An aspartate on a surface loop marks one edge of this site, a negative charge beside a stretch of largely hydrophobic helix. It belongs to the target, a DNA-binding HxlR family transcriptional regulator from Promicromonospora, and the binder is a nanobody. The structures and outcomes here all come from a prediction model, and real binding may differ.

Target sequence: MTPISREARLESLTAKMPGGPDSPCDSETHELTRDLMGQVADRWTLLVVASLSDGPQRFSTIQAVVAGVSHRMLSKTLRGLVRDGMVTRTAYAEVPPRVEYELTPLGWKLMDLAHGFVDWAQDHGQQLRDSREQFDRGSAAG

Starting nanobody: DVQLVESGGGLVQPGGSLRLSCAASESIYRSNLMAWYRQGPGEQRELVAVIFPGFLDNYADSVKGRFTISRDNAKNMVYLLMSNLRPEDTAVYYCNRLDRSPWGQGTQVTVSS

Here is the predicted structure of the unmutated complex.
């Protein structure tokens, strides 16, 4: 097997981005991609996914560790993650019923993407702050 | 076999400070959330602080502004810096992977007036 070069991997990834030559064109795939991008940007989604990084968790445990999330917002977030196949929900027959949530393999890939974004933001934090400051000085002076 | 060992507890006067340490036998916290819990006499164990890799830390309302959770990945350590301690902070303190067995023996913190 011949390893794929870094440049070839970059070209493949770029080609699949919105606007690239391999970008999805059909309206149904485009809408799904847009919905998922919105979900990933949602503040609660990434924190909820992170809370499941050590295995199955109960709703109450997730709510306790995700600061400021309401019951309704957590329920909505988890329902969306289950609908999209990122999380599985298992209900055990108990009184009251015990419900646990767990990352699927696809959910673990989302976790990897979230970590990559956080790492990127941290690695380039000073450059980003400098750029914003320069822009803001120019705009304010202008 | 993964073990979590808490240390740094002791007897302290009100207003004092302590730093608790949690040593992991393996690199479990590199990919996982870590938390501090405490249990007072006759009480249920309660979450005190949780550290999210790359995200904001979370604290119980009763300790906000007084306690700080941190971690040192190179040393496989999680810390809880406790400042301005009060008698109601008296408890056995445990570190854990978000309420998962097994629990360590904990470290006793006693704040006596």
């Amino acid at each position: 097997m011949t390893p794929i070069s870094r440049e070839a991997r970059l070209e493949s990834l770029t080609a699949k981005m919105p606007g690239g030559p391999d970008s999805p064109c059909d309206s149904e795939t485009h809408e799904l991609t847009r919905d998922l991008m919105g979900q990933v940007a949602d503040r609660w989604t990434l924190l909820v996914v992170a809370s499941l990084s050590d295995g199955p968790q109960r709703f109450s445990t997730i709510q306790a560790v995700v600061a400021g999330v309401s019951h309704r917002m957590l329920s909505k977030t988890l329902r969306g993650l289950v609908r999209d196949g990122m999380v599985t929900r298992t209900a055990y027959a108990e009184v009251p019923p015990r419900v646990e949530y767990e990352l699927t393999p696809l959910g673990w890939k989302l976790m990897d993407l979230a970590h990559g974004f956080v790492d990127w933001a941290q690695d380039h934090g000073q450059q980003l702050r400098d750029s914003r400051e320069q822009f803001d000085r120019g705009s304010a002076a202008g | 076999d993964v073990q979590l060992v808490e240390s740094g507890g002791g007897l302290v006067q009100p207003g004092g400070s302590l730093r608790l340490s949690c040593a992991a036998s393996e690199s479990i916290y590199r990919s996982n959330l870590m938390a501090w819990y405490r249990q007072g006499p006759g009480e249920q164990r309660e979450l005190v602080a949780v550290i999210f890799p790359g995200f904001l830390d979370n604290y119980a309302d009763s300790v906000k502004g007084r306690f700080t959770i941190s971690r040192d990945n190179a040393k496989n350590m999680v810390y809880l810096l406790m400042s301005n301690l009060r008698p109601e902070d008296t408890a056995v303190y445990y570190c854990n992977r978000l309420d998962r067995s097994p629990w360590g023996q904990g470290t006793q913190v006693t704040v006596s007036s």

Residues are numbered straight along each chain, without an antibody numbering scheme. At the start, the target's loop aspartate, Asp54, pairs with the binder's Arg97 and Arg100 in CDR3. The binder's Leu47, Val50, Phe52 and Leu98 gather around the target's Val65, while Leu33 and Phe55 rest on a neighboring helix. Each design makes one substitution in the parent, the best design so far, and is compared with it.

## Arg100 to Leu

Honestly, the Arg100 to Leu mutant looks like a step backward in the prediction. In the parent, this arginine forms a salt bridge with the target's Asp54 and hydrogen bonds to the backbone of Asp54 and Pro56. A leucine side chain can do neither, which may be why the model cannot place this binder reliably.

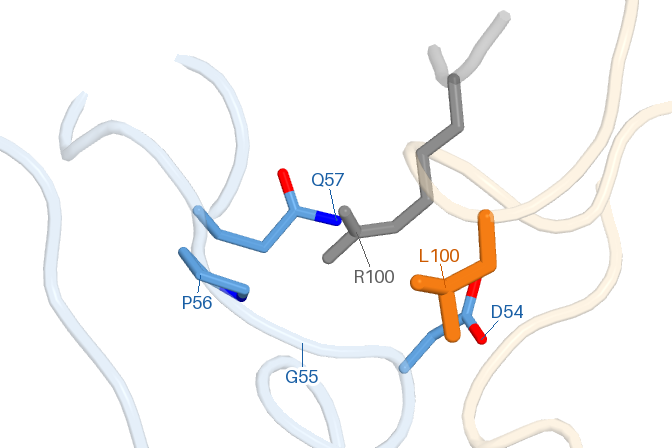
Arg100 to Leu, laid onto the parent's pose near the target's Asp54 and Pro56, with the old side chain gray, the new one orange and target residues blue. Dashes in these pictures mark polar contacts in a single prediction; a bond that most other predictions lack is treated as absent in the text.

## Arg97 to Asp

Bearing the Arg97 to Asp substitution, the binder is predicted to hold the target less strongly. Arg97 lies against the target's Asp54 and pairs with its charge. Aspartate would turn that attraction into repulsion, a likely reason that no dependable binding arrangement emerges.

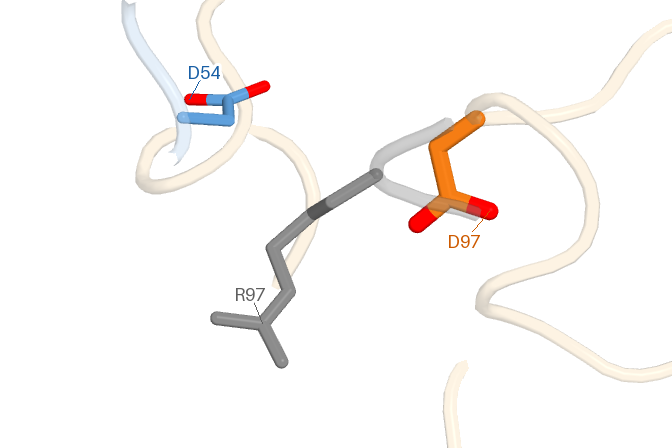
Arg97 to Asp beside the target's Asp54.

## Leu98 to Ile

If Leu98 is changed to Ile, predicted binding is comparable. Both isomers give CDR3 a hydrophobic contact with the target's Val65, so the exact branching seems to matter little. The binder's Arg30 also picks up a salt bridge to the target's Asp119, with no clear net benefit. The parent stays.

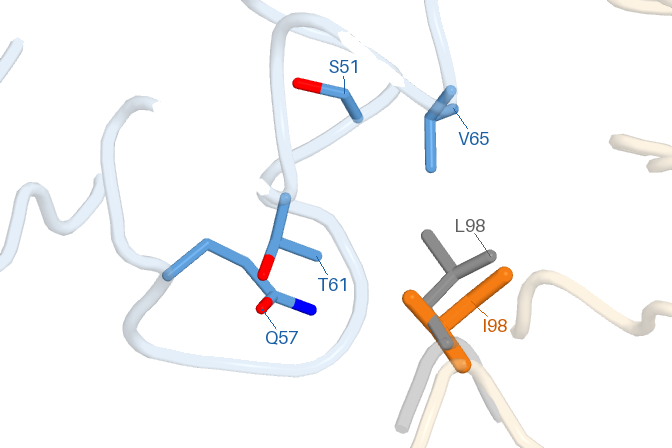
Leu98 to Ile near the target's Ser51, Thr61 and Val65.

## Asn58 to Phe

The Asn58 to Phe variant has lower computed affinity than the parent. This CDR2 asparagine hydrogen bonds to the backbone of the target's Val65 and touches Ala67. A phenyl ring is bulkier and cannot make that bond, and either difference could explain why the docking becomes uncertain.

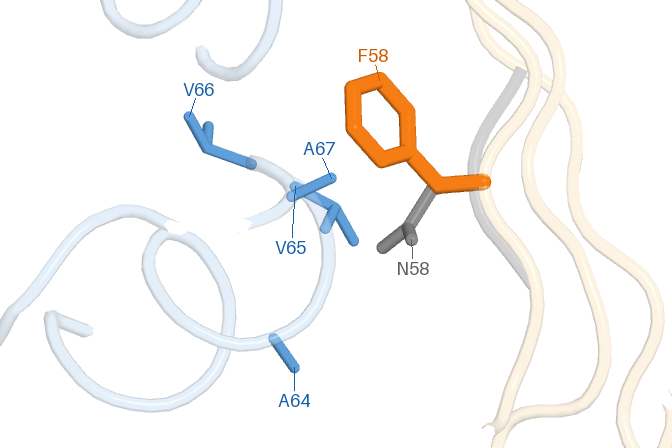
Asn58 to Phe, laid onto the parent's pose by the target's Val65 and Ala67.

## Leu98 to Ser

Consider Leu98 to Ser, which tends to worsen binding in the model. Serine is short and polar, and probably cannot cover the target's Val65 as leucine and isoleucine do. The binder finds no convincing position on the target.

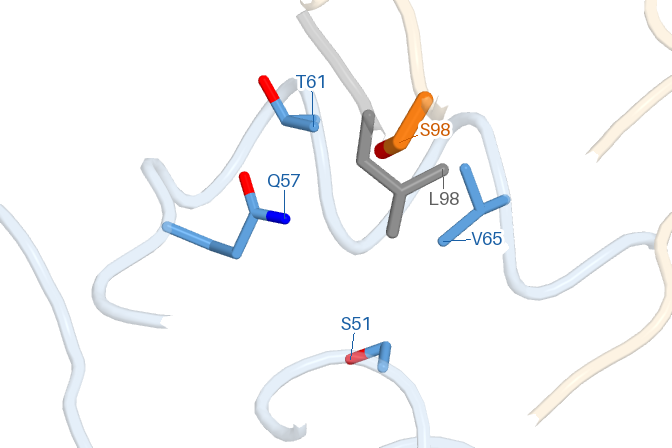
Leu98 to Ser near the target's Thr61 and Val65.

## Leu98 to Glu

The Leu98 to Glu mutant looks like a predicted setback, again without a trustworthy pose. Glutamate has the length that serine lacks, but it would put a charge where leucine meets the target's Val65. Taken together, the substitutions here suggest that hydrophobic character matters more than reach.

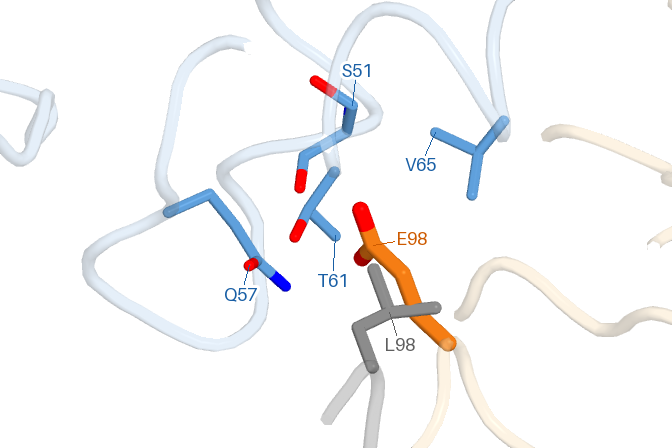
Leu98 to Glu near the target's Gln57, Thr61 and Val65.

## Asn32 to Tyr

With Asn32 changed to Tyr, the binder is expected to bind about as strongly as before. This CDR1 asparagine only grazes the target's Ser53 and Asp54, whereas tyrosine reaches Ala50, Met111 and His115. The contacts do not explain why the extra coverage brings no gain, and the substitution is not kept.

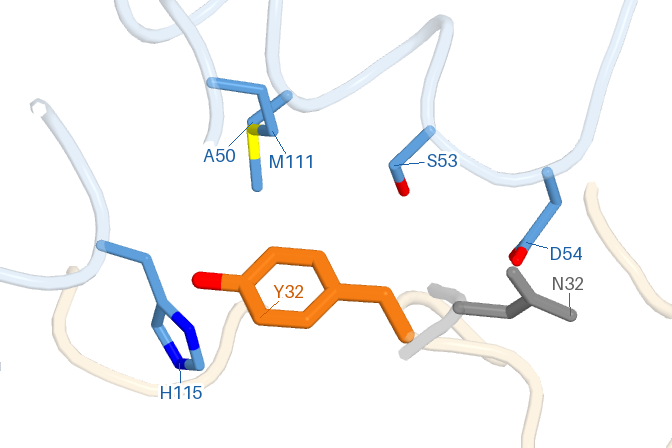
Asn32 to Tyr among the target's Ala50, Asp54, Met111 and His115.

## Ser31 to Gly

If Ser31 becomes Gly, modelled binding is poorer. The serine has no lasting contact with the target, yet without it the model loses confidence in the complex. Glycine may make CDR1 too flexible, though the contacts cannot confirm that.

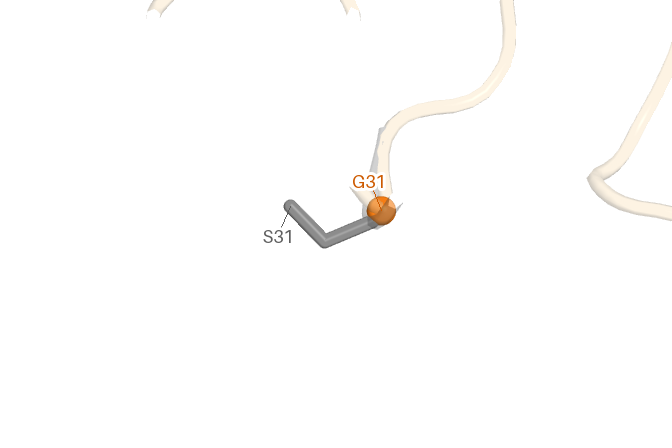
Ser31 to Gly, laid onto the parent's pose, with no target residue close enough to draw.

## Leu33 to Phe

For Leu33 to Phe, predicted affinity falls below the parent's. Leucine in CDR1 sits against the target's Ser51, on the face of a helix. Phenylalanine is also hydrophobic, but its rigid ring may be too large for the space, and the binder has no settled placement.

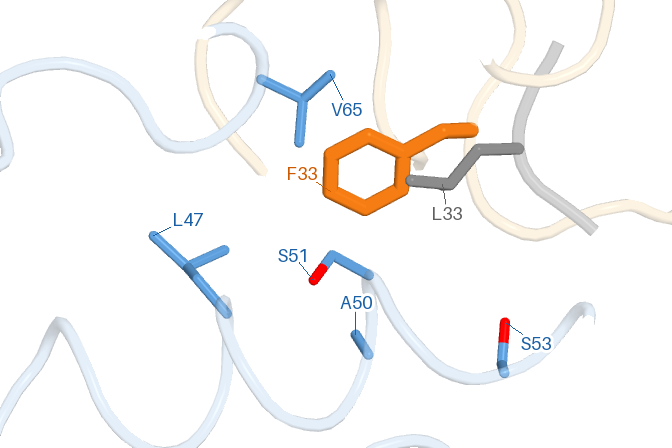
Leu33 to Phe near the target's Leu47, Ala50 and Ser51.

## Arg100 to Ile

Take Arg100 to Ile, which weakens computed binding. Like leucine, isoleucine offers no charge for the target's Asp54 and no side-chain donor for the loop backbone, and the pose is again unreliable. The shared result points to the loss of arginine's polar chemistry more than to the shape of its replacement.

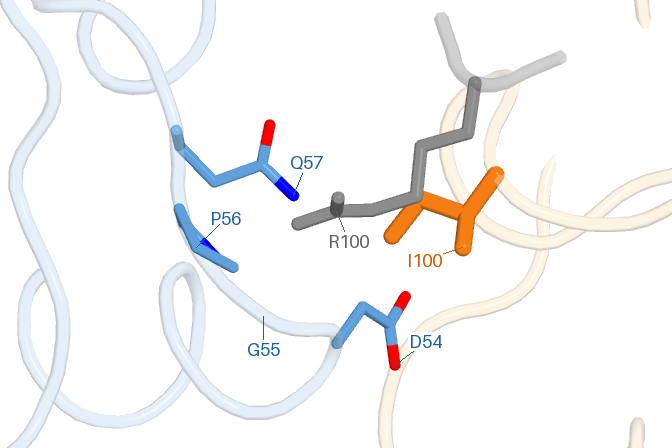
Arg100 to Ile beside the target's Asp54 and Pro56.

## Pro53 to Tyr

Honestly, Pro53 to Tyr looks like a large improvement in the prediction. The CDR2 proline makes no steady contact with the target. Tyrosine lays its ring against the target's His115 and Val118 and hydrogen bonds to Asp119, a good match for a helix that mixes nonpolar surface with an acidic group.

The pose shifts too. The binder's Phe52 leaves the target's Leu47 and Val65 for Met111, and the binder's Leu56 meets the target's Arg43 and Leu46. The gain probably reflects both the new side chain and this reseating of CDR2. This design becomes the parent.

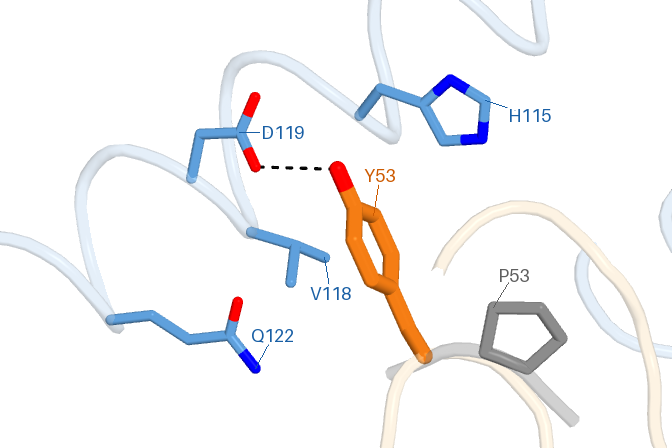
Pro53 to Tyr by the target's His115, Val118 and Asp119.

## Leu33 to Asn

Carrying Leu33 to Asn, the binder is predicted to bind far less strongly. Leucine now covers the target's Ala50 and Ser51, and asparagine trades that for hydrogen bonds to Ser53, Asp54 and the backbone of Ala50. Nearby contacts rearrange: the binder's Tyr53 moves from Val118 to Met111, its Phe52 leaves Met111 for the target's Leu47 and Ser51, and its own Leu47 loses Ala64.

Polar groups must shed water to form such bonds, so they may not repay the lost packing. Along with the phenylalanine result, this suggests a need for a medium-sized hydrophobic side chain.

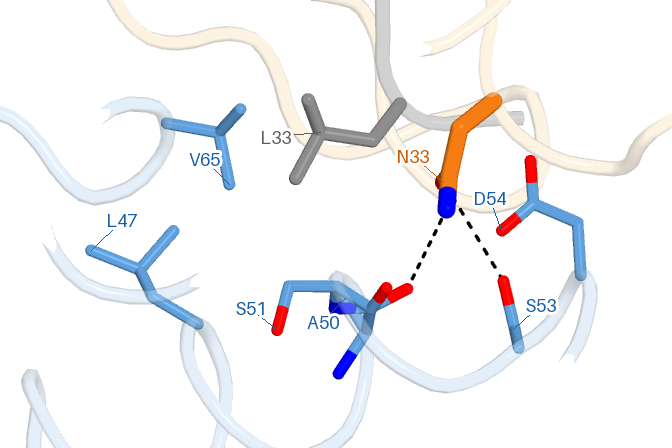
Leu33 to Asn near the target's Ala50, Ser51, Ser53 and Asp54.

## Met34 to Leu

If Met34 is replaced by Leu, expected binding is much poorer. Neither residue steadily touches the target, but the binder's Leu33 loses the target's Ala50 and its Leu56 loses Arg43 and Leu46, while Asn58 gains contact with Ala67. This position typically points into a nanobody's core, so the change may disturb the support beneath the loops.

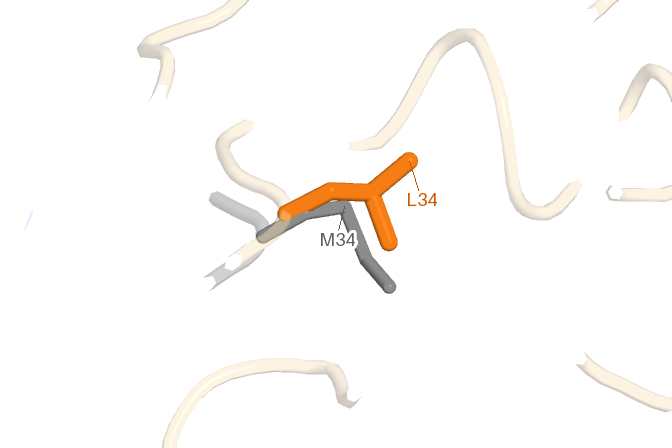
Met34 to Leu, with no target residue near enough to draw.

## Phe52 to Tyr

The Phe52 to Tyr variant has higher predicted affinity than its parent. The CDR2 ring keeps its contacts with the target's Ala50 and Met111, and now also touches and hydrogen bonds to His115. The binder's Tyr53 settles against Asp119, though its Leu56 lets go of Arg43.

The added hydroxyl appears to reach a polar partner without sacrificing the ring's packing. This design is the new parent, carrying Tyr52 and Tyr53.

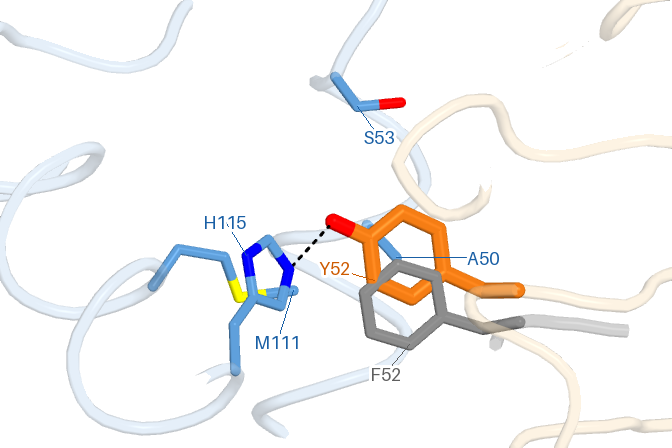
Phe52 to Tyr against the target's Ala50, Met111 and His115.

## Leu56 to His

Consider Leu56 to His, which sharply worsens modelled binding. This CDR2 leucine nestles against the target's Leu46 and Leu47, while the more polar histidine just brushes Leu47. The pose shifts, Tyr52 loses Met111 and its hydrogen bond to His115, and the binder's Arg30 loses the salt bridge it makes to Asp119 in this parent.

CDR1 picks up contacts with the target's Ala50, Ser53 and Asp54, but they do not compensate. Leu56 seems to help hold the rest of CDR2 in place.

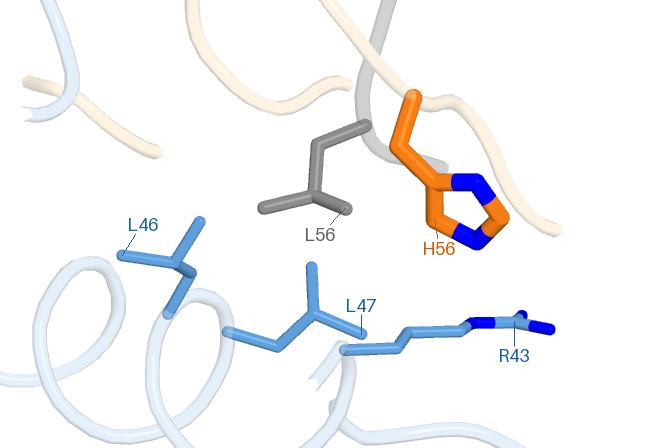
Leu56 to His near the target's Arg43, Leu46 and Leu47.

## Asn32 to Ser

The Asn32 to Ser mutant looks like a wash in the prediction. Serine hydrogen bonds to the target's Asp54, which asparagine hardly reaches. A bond at the rim may be worth little when water can do the same job. As with tyrosine here, new contact brings no clear benefit, and the parent stays.

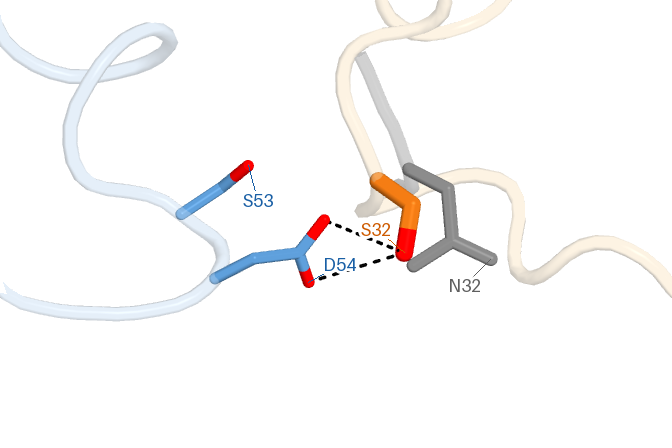
Asn32 to Ser beside the target's Ser53 and Asp54.

## Asn58 to Tyr

Bearing Asn58 to Tyr, the binder is computed to bind much less strongly. In this parent, asparagine hydrogen bonds to the target's Arg43 and the backbone of Val65 and Ala67, and tucks against Trp44 and Leu47. With tyrosine, no credible pose is found. As with phenylalanine, a large ring probably cannot stand in for a compact amide that both donates and accepts hydrogen bonds.

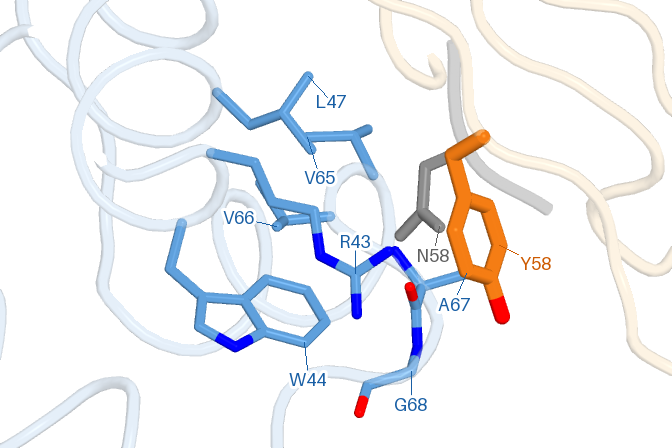
Asn58 to Tyr among the target's Arg43, Trp44, Leu47, Val65 and Ala67.

## What this target wants

The best design combines Pro53 to Tyr with Phe52 to Tyr. It is predicted to bind far better than the start, and its interface is modelled with confidence.

Final nanobody: DVQLVESGGGLVQPGGSLRLSCAASESIYRSNLMAWYRQGPGEQRELVAVIYYGFLDNYADSVKGRFTISRDNAKNMVYLLMSNLRPEDTAVYYCNRLDRSPWGQGTQVTVSS

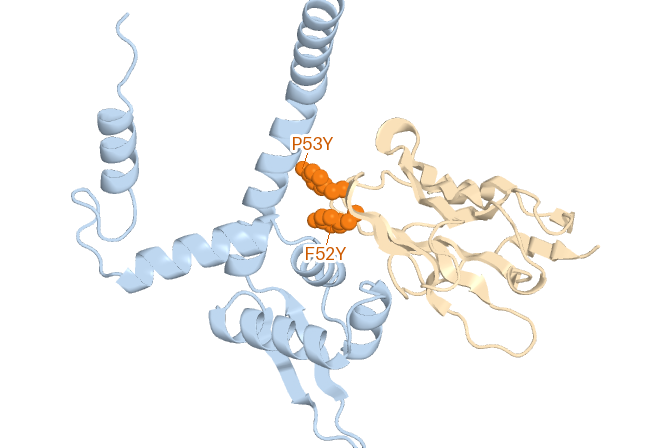
The final complex, with the target pale blue, the binder pale orange and the side chains that differ from the start as orange spheres.

The predictions favor tyrosines at binder positions 52 and 53, with rings that cover the target's Ala50, Met111, His115 and Val118 and hydroxyls that can bond to His115 and Asp119. They favor aliphatic side chains nearby: Leu33 on the target's Ala50, Leu56 on its Leu46 and Leu47, and leucine or isoleucine at 98 on its Val65. The binder's Leu47, Val50 and Phe55 add nonpolar contact and Arg30 pairs with Asp119, though none of these was varied.

On the polar side, the model prefers Arg97 and Arg100 opposite the target's Asp54, and the compact Asn58 between the target's Arg43 and the backbone around Val65. Position 32 tolerates both serine and tyrosine without gaining from either.

The predictions argue against removing or reversing the CDR3 positive charges, placing polar side chains at 33, 56 or 98, and forcing aromatic rings into 33 or 58. They also favor keeping Ser31 and Met34, which seem to matter even without steady contact with the target.